Engineer: The target is a putative tRNA (adenine(37)-N6)-methyltransferase: MTAADPTGFTFQPIGYLQTPFADKFGIPRQPTLAPHATGVLKLLPPYDRAEAVRGLEAFSHVWLTFVFHQTAGQWSPTVRPPRLGGNQRIGVFACRSPFRPNPLGLSLVQLRSISTDEGVVLTFSGVDLVDGTPILDIKPYIPYVESQPDARSGFVSGEPARLQVVFSELAEQQCQRYQTRYPELRALIVDVLTQDPRPAYADDPARRYGVRLYTLDVKWRCDGQSAFVESLDSL

The starting nanobody, numbered sequentially rather than by an antibody scheme, is: QLQLVESGGGLVQAGGSLRLSCTASGSSNSMGWFRQGPGKEREFVALITNLDGLTYYADSVKGRFTISRDNAKNTLYLQMNSLKSEDTAVYYCAALKFSDLPPYLVWGKGTRVTVSS

Predicted complex (target, then binder):
């Protein structure tokens, strides 16, 4: 009599990440360069045990294992990554597309704080996940083992250009008025827009864009080198 | 429980200087200063971010005020130079606290600054 073989593996979220990003549009591509993109993770029972995070405070960075919960389960052996200009198909395992057999992702984040006063609450900086993303696991980042700065990256080479972020007089005043409600708002807007969240191949200086952060719609334009923040609209 | 204690307020002549301090009794993130003048709403003065130490100032204080933080002492400072009568206010220390997003500010009790002309 054979032991039961697993036909799959079932995982339970340890929590759901809160982030400023209401949807995927505008999320930074290089999240470690967006320090004011703050994440809050409240561990769910039974994982909300203080002993489970003991010693984690000694690490500045952690891996979050998460689920691409908003993508349908369909996948194909090839995809068209937006960052390759959208013209070529590559193997699904040669990219980080959410449209993959098991919709699992990895995100490297900075650990800001751990509170065990009421349950277990972790705060992170440099998050790149939509609000409500299920988190499956936390592992410390170990630079000696994991850092490989000389590794080849195939057809993924060079960092994208960064935009200079400029605020209109109106947008500056709005940021100051929001300082009580959203204390790091201006810094968050800069973090997001400097990484150019436009759709691939967009370069129309007359086109206006919006990015949703918390309860705000940030209206901006781009002239190829600068992101001009025009206004902050309430949603 | 995070608590904030301000000190360093007082009476000073116009053109003078004053240094405010704020000691935090727990872990904190970004911190800042706000003020409330007579008959006015509480207004932003300065903020320093925790991770990268970026500083932001209200236009009315740029070039005159300097915010800084001593992480070893868990203390926030505001160096106020070239003081004007319109700087007269109760000055409040504030710190971010995370329990949900967006984070919210925890406030100190305030310290009074009076600038005489």
């Amino acid at each position: 009599m054979t032991a039961a073989d697993p036909t799959g593996f079932t995982f339970q979220p340890i929590g759901y990440l809160q982030t400023p990003f209401a949807d995927k549009f505008g999320i930074p591509r290089q999240p470690t360069l967006a320090p004011h993109a703050t994440g809050v993770l409240k561990l769910l029972p039974p994982y909300d045990r203080a002993e489970a995070v003991r010693g984690l405070e000694a690490f500045s960075h952690v891996w979050l294992t998460f689920v691409f919960h908003q993508t349908a389960g369909q996948w194909s052996p090839t995809v068209r990554p937006p960052r390759l200009g959208g013209n070529q198909r590559i193997g699904v395992f040669a990219c980080r597309s959410p449209f993959r057999p098991n919709p699992l992702g990895l995100s490297l984040v900075q650990l800001r704080s751990i509170s065990t006063d009421e349950g277990v609450v972790l705060t992170f900086s440099g998050v790149d996940l939509v609000d409500g993303t299920p988190i499956l696991d936390i592992k410390p980042y170990i630079p000696y083992v994991e850092s490989q700065p000389d590794a080849r990256s195939g057809f993924v080479s060079g960092e994208p250009a960064r935009l200079q972020v400029v605020f209109s007089e109106l947008a500056e005043q709005q940021c100051q008025r929001y300082q009580t409600r959203y204390p790091e708002l201006r810094a968050l807007i800069v973090d997001v827009l400097t990484q150019d969240p436009r759709p691939a191949y967009a370069d129309d200086p007359a086109r206006r864009y919006g990015v949703r952060l918390y309860t705000l719609d940030v209206k901006w334009r781009c002239d190829g080198q600068s992101a001009f923040v025009e206004s902050l609209d309430s949603l | 429980q995070l608590q904030l204690v301000e000190s360093g307020g007082g009476l000073v002549q116009a053109g003078g200087s004053l240094r405010l301090s704020c000691t935090a009794s727990g872990s904190s993130n970004s911190m800042g200063w706000f003020r409330q003048g007579p008959g006015k709403e509480r207004e932003f003065v300065a903020l320093i971010t925790n991770l990268d130490g970026l500083t932001y100032y209200a236009d009315s204080v740029k070039g005159r005020f300097t915010i800084s933080r001593d992480n070893a002492k868990n203390t926030l400072y505001l160096q106020m130079n070239s003081l004007k009568s319109e700087d007269t206010a109760v000055y409040y220390c504030a710190a971010l606290k995370f329990s949900d997003l967006p984070p919210y500010l925890v406030w100190g009790k305030g310290t009074r600054v009076t600038v005489s002309s």

Analyst: All structures and outcomes here are computed predictions, not experimental measurements.

Engineer: What does the binder substitution Asp52 to Val, in CDR2, do?

Analyst: The starting design has no reliable pose, so Asp52's contacts are unknown. The variant scores below the start, which remains the running best. Valine trades a charge for a branched hydrocarbon, and the pose stays uncertain.

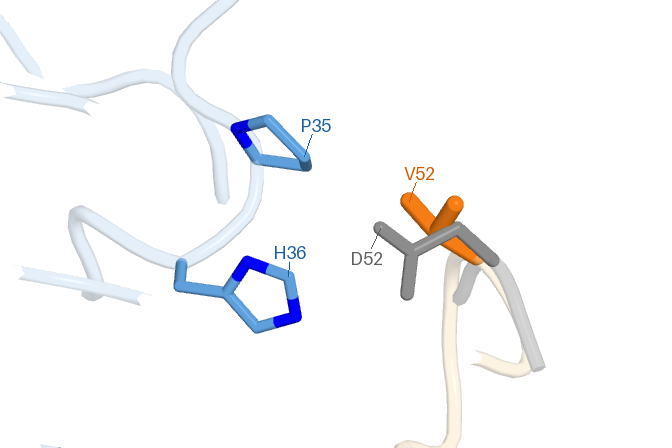
Binder Asp52 to Val near target Pro35 and His36, with the old side chain gray, the new one orange and target residues blue. In every panel, a dashed line is a polar contact in that particular model; the text goes by what most predictions agree on, which may be fewer bonds.

Engineer: What about Tyr56 to Asn with Pro102 to Leu?

Analyst: Neither original residue has known partners, and the pair scores below the running best. It removes an aromatic ring at the edge of CDR2 and a backbone constraint in CDR3, but without a dependable pose, neither can be singled out.

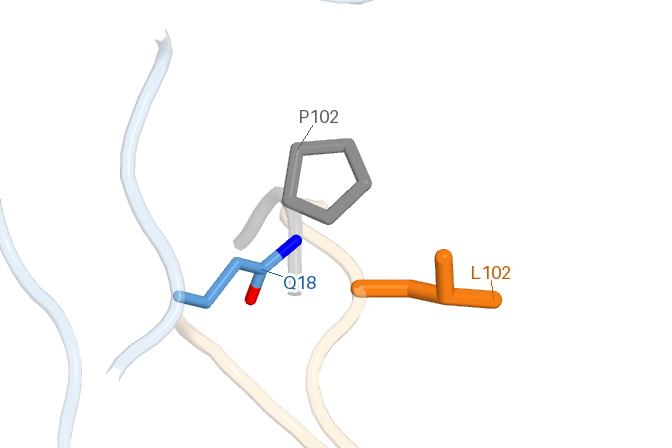
Pro102 to Leu near target Gln18, with the old binder overlaid on the new pose.

Engineer: And Phe98 to Ser, in CDR3?

Analyst: Phe98's contacts are likewise undefined. Serine scores below it and leaves the binder's placement unresolved. Losing a large aromatic surface may be the cost.

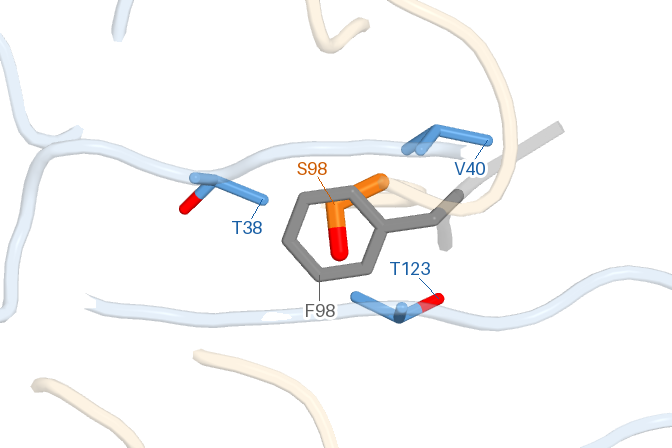
Phe98 to Ser with target Thr38, Val40 and Thr123.

Engineer: Further along that loop, how does Leu101 to Ser fare?

Analyst: Leu101 has no assignable contacts in the start. This variant scores below the running best, again without a trustworthy pose. A small polar group may be a poor substitute for leucine's hydrophobic bulk.

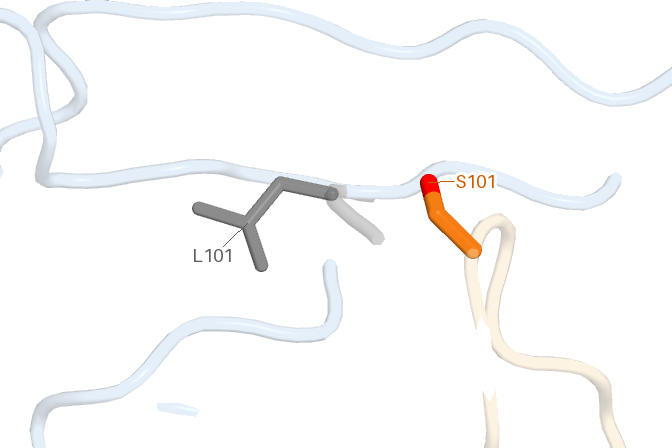
Leu101 to Ser, with the old binder overlaid and no target residue close enough to draw.

Engineer: What about something larger, Leu101 to His?

Analyst: Histidine also scores below leucine, and the pose remains unsettled. That suggests size alone cannot replace nonpolar character.

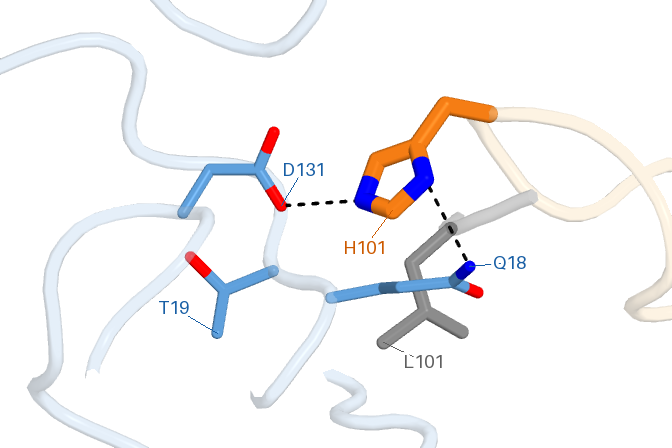
Leu101 to His near target Gln18, Thr19 and Asp131, with the old binder overlaid.

Engineer: Suppose Thr49 to Val accompanies Leu101 to Ser?

Analyst: Thr49's partners are unknown too. The combination scores below the running best, with no clear placement. Swapping threonine's hydroxyl for a methyl does not make up for the serine.

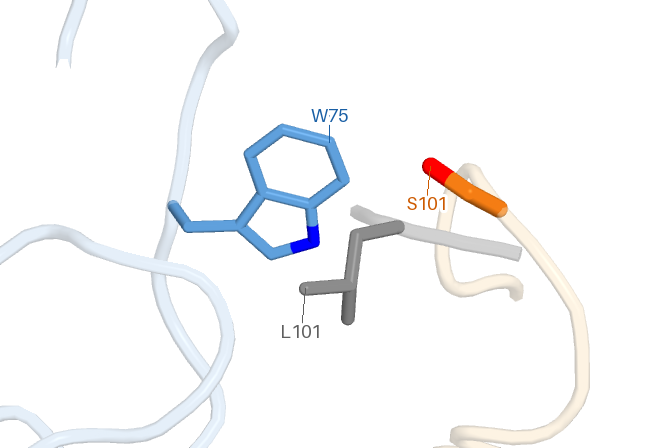
Leu101 to Ser near target Trp75, with the old binder overlaid.

Engineer: And Leu101 to Lys with Leu105 to Tyr?

Analyst: Neither CDR3 leucine has defined contacts, and replacing both scores below the running best. No credible pose emerges. A penalty for charge at 101 would fit the serine and histidine results, though Tyr105 could contribute.

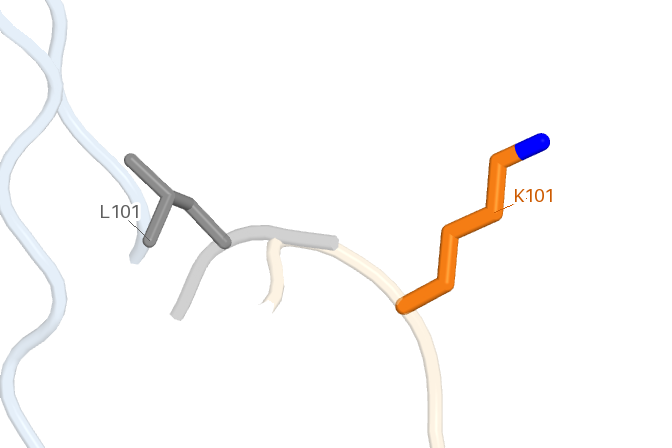
Leu101 to Lys, with the old binder overlaid and no target residue within drawing range.

Engineer: What does Pro102 to Met do alone?

Analyst: With proline's partners still unknown, methionine scores below it. The pose is unreliable, so it is only an inference that proline's ring holds the loop in a useful shape.

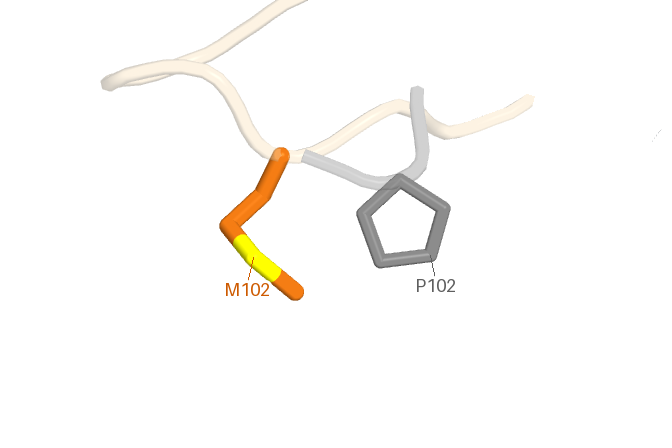
Pro102 to Met, with the old binder overlaid and no target residue near enough to show.

Engineer: How about Asp52 to Gln with Leu105 to Tyr?

Analyst: Made from the same unplaced start, this pair scores below the running best. One substitution removes a charge and the other adds bulk, but there are no reliable contacts to explain the result.

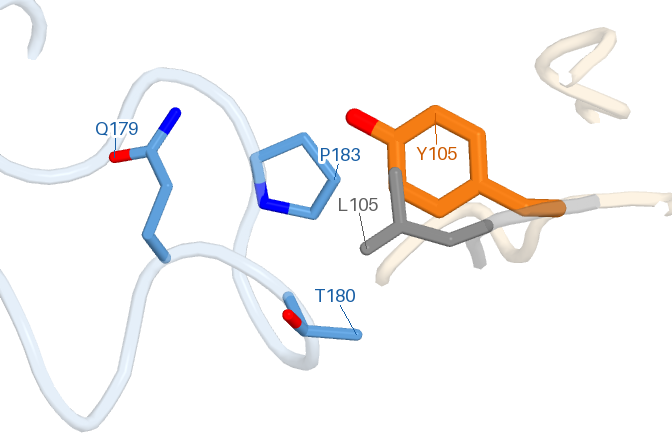
Leu105 to Tyr with target Gln179, Thr180 and Pro183.

Engineer: What happens with Phe98 to Tyr and Leu101 to Ile?

Analyst: Neither old side chain has established contacts. The variant scores above the start and becomes the running best, carrying both substitutions forward.

There is now a credible pose. Binder Tyr98 rests against target Thr38, Arg112 and Thr123 and hydrogen-bonds to Glu184. Binder Ile101 meets target strand residues Gln18, Thr38 and Val40, plus Tyr214. Tyrosine adds a hydrogen-bonding group while isoleucine stays hydrophobic, which plausibly suits these surfaces, but their contributions cannot be separated.

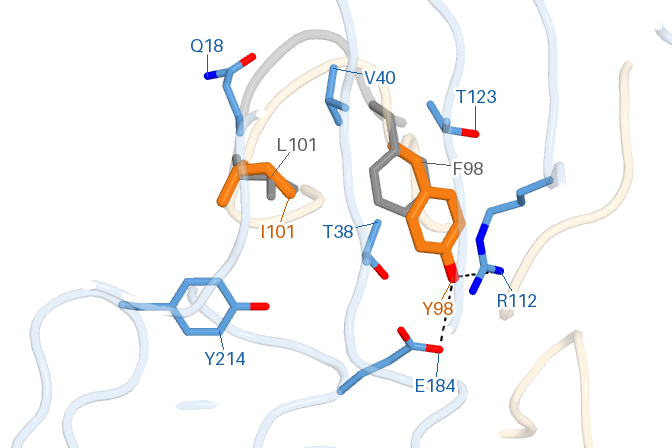
Leu101 to Ile and Phe98 to Tyr with target Gln18, Thr38, Val40, Arg112, Thr123, Glu184 and Tyr214.

Engineer: From there, what about Ile101 to His?

Analyst: Ile101 covers the target patch around Val40 and Tyr214. Histidine scores far below the running best, and the pose becomes uncertain. As before, a polar ring seems ill suited to a site that takes aliphatic side chains.

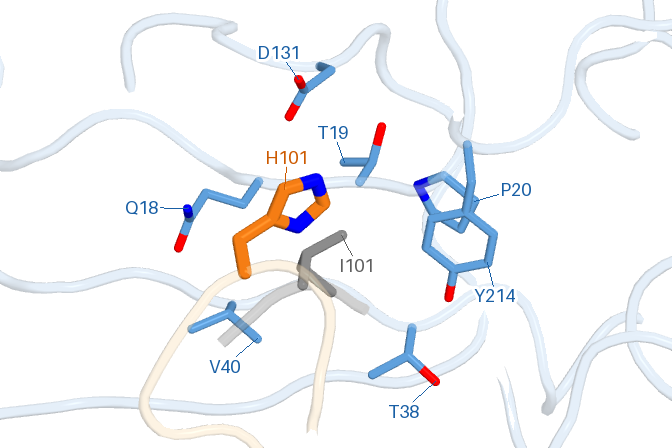
Ile101 to His amid target residues including Gln18, Thr38, Val40 and Tyr214.

Engineer: And Leu96 to Ile with Ile101 to Leu?

Analyst: Binder Leu96 touches target loop residues Pro183 and Glu184, while Ile101 occupies the patch just described. This variant scores above the running best and replaces it.

Ile96 keeps the same partners. Leu101 retains target Gln18, Thr38 and Val40, exchanging Tyr214 for Thr19. Elsewhere, binder Leu47 and Thr49 reach target Glu184, binder Asp100 forms a salt bridge with target Lys42, and binder Pro103 leaves target Thr38. Altered branching may reseat the loop, though neither substitution earns the credit alone.

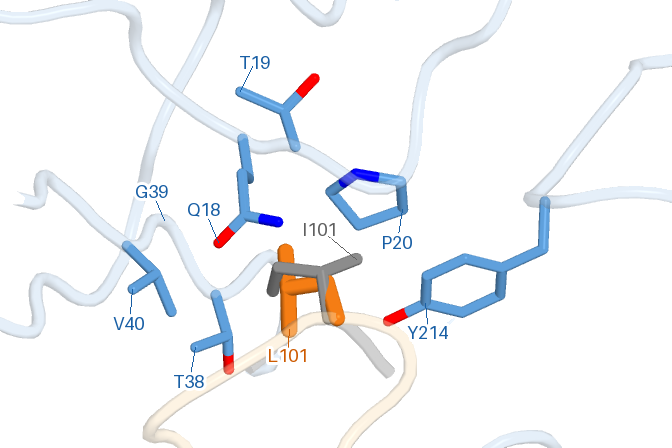
Ile101 to Leu amid target residues including Gln18, Thr19, Thr38, Val40 and Tyr214.

Engineer: Back in CDR2, what does Asn50 to Pro do?

Analyst: Asn50 makes no consistent contact with the target. The variant scores far below the running best and can no longer be placed reliably. Lost side-chain contacts don't explain that. Proline restricts the backbone and removes its amide hydrogen, so it may distort the loop.

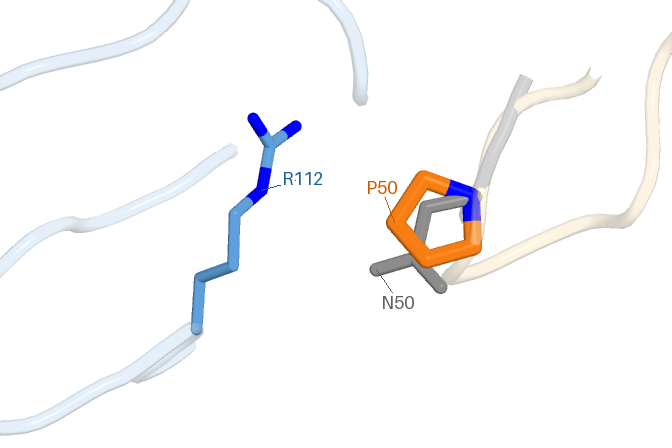
Asn50 to Pro with target Arg112.

Engineer: How does Leu54 to Tyr compare?

Analyst: Leu54 only grazes target His36. Tyrosine scores far above the running best and is carried forward. It hydrogen-bonds to Arg186 and lies against Ala187, both in a target helix. Binder Tyr56 also gains contact with target Gln176 and Gln179, while binder Leu47 loses target Glu184. The longer, hydroxyl-tipped side chain probably reaches a surface that leucine cannot.

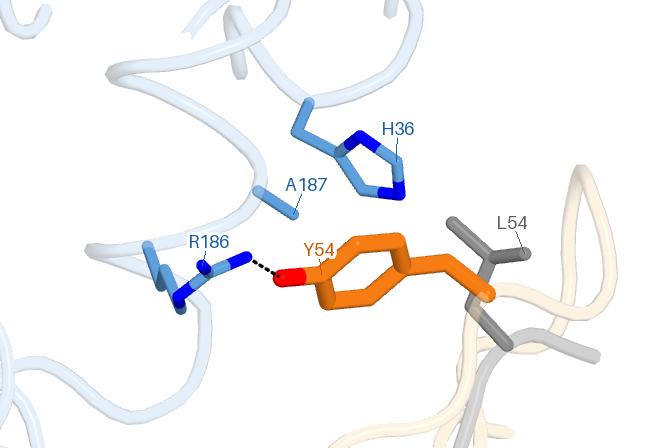
Leu54 to Tyr with target His36, Arg186 and Ala187.

Engineer: And Tyr98 to Gly?

Analyst: Tyr98 sits against target Arg112, Thr123 and Glu184, with a hydrogen bond to Glu184 and a backbone hydrogen bond to Thr123. Glycine scores far below the running best, leaving no dependable pose. Removing the side chain likely costs an anchor and loosens CDR3, so tyrosine stays.

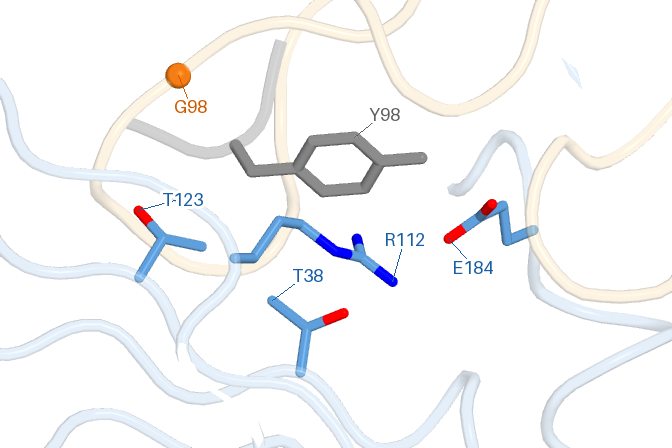
Tyr98 to Gly, overlaid on the earlier pose, with target Thr38, Arg112, Thr123 and Glu184.

Engineer: Which design ranks highest overall?

Analyst: The one with Leu54 to Tyr, Leu96 to Ile and Phe98 to Tyr, and with position 101 back at leucine. It scores far above the start, and its interface is predicted with confidence.

Its sequence is: QLQLVESGGGLVQAGGSLRLSCTASGSSNSMGWFRQGPGKEREFVALITNLDGYTYYADSVKGRFTISRDNAKNTLYLQMNSLKSEDTAVYYCAAIKYSDLPPYLVWGKGTRVTVSS

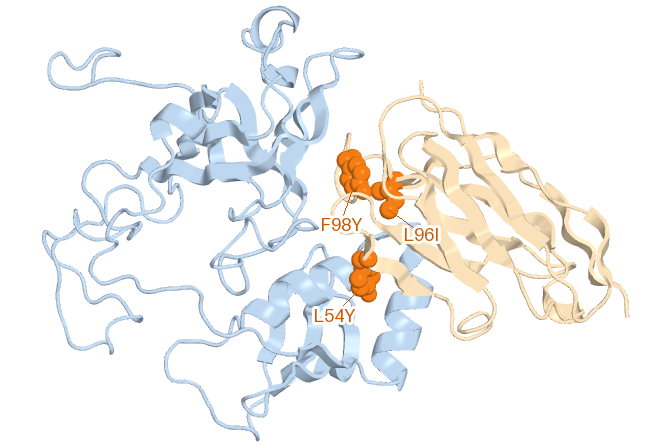
The final complex, with the target pale blue, the binder pale orange and side chains that differ from the start as orange spheres.

Engineer: So what does this target want from a binder?

Analyst: In CDR3, the predictions favor tyrosine at 98, linking the target's strands to Glu184, and leucine or isoleucine at 101, against target Thr38 and Val40. Binder Asp100 supplies a negative charge for target Lys42. Nonpolar packing surrounds these, with binder Ile96 and Leu105 on target Pro183, and binder Pro102 on target Tyr182 and Tyr214.

Around CDR2, they favor aromatics that can also hydrogen-bond: binder Tyr54 to target Arg186, and binder Tyr56 to target Glu172. Binder Asp52 hydrogen-bonds to target His36, though it lies near the target's like-charged Asp191. Some of these preferences, including Asp100, rest on modelled contacts alone.

The predictions argue most strongly against glycine at 98, histidine at 101 and proline at 50. Comparisons with uncertain poses also discourage serine at 98 or 101, valine at 52 and methionine at 102.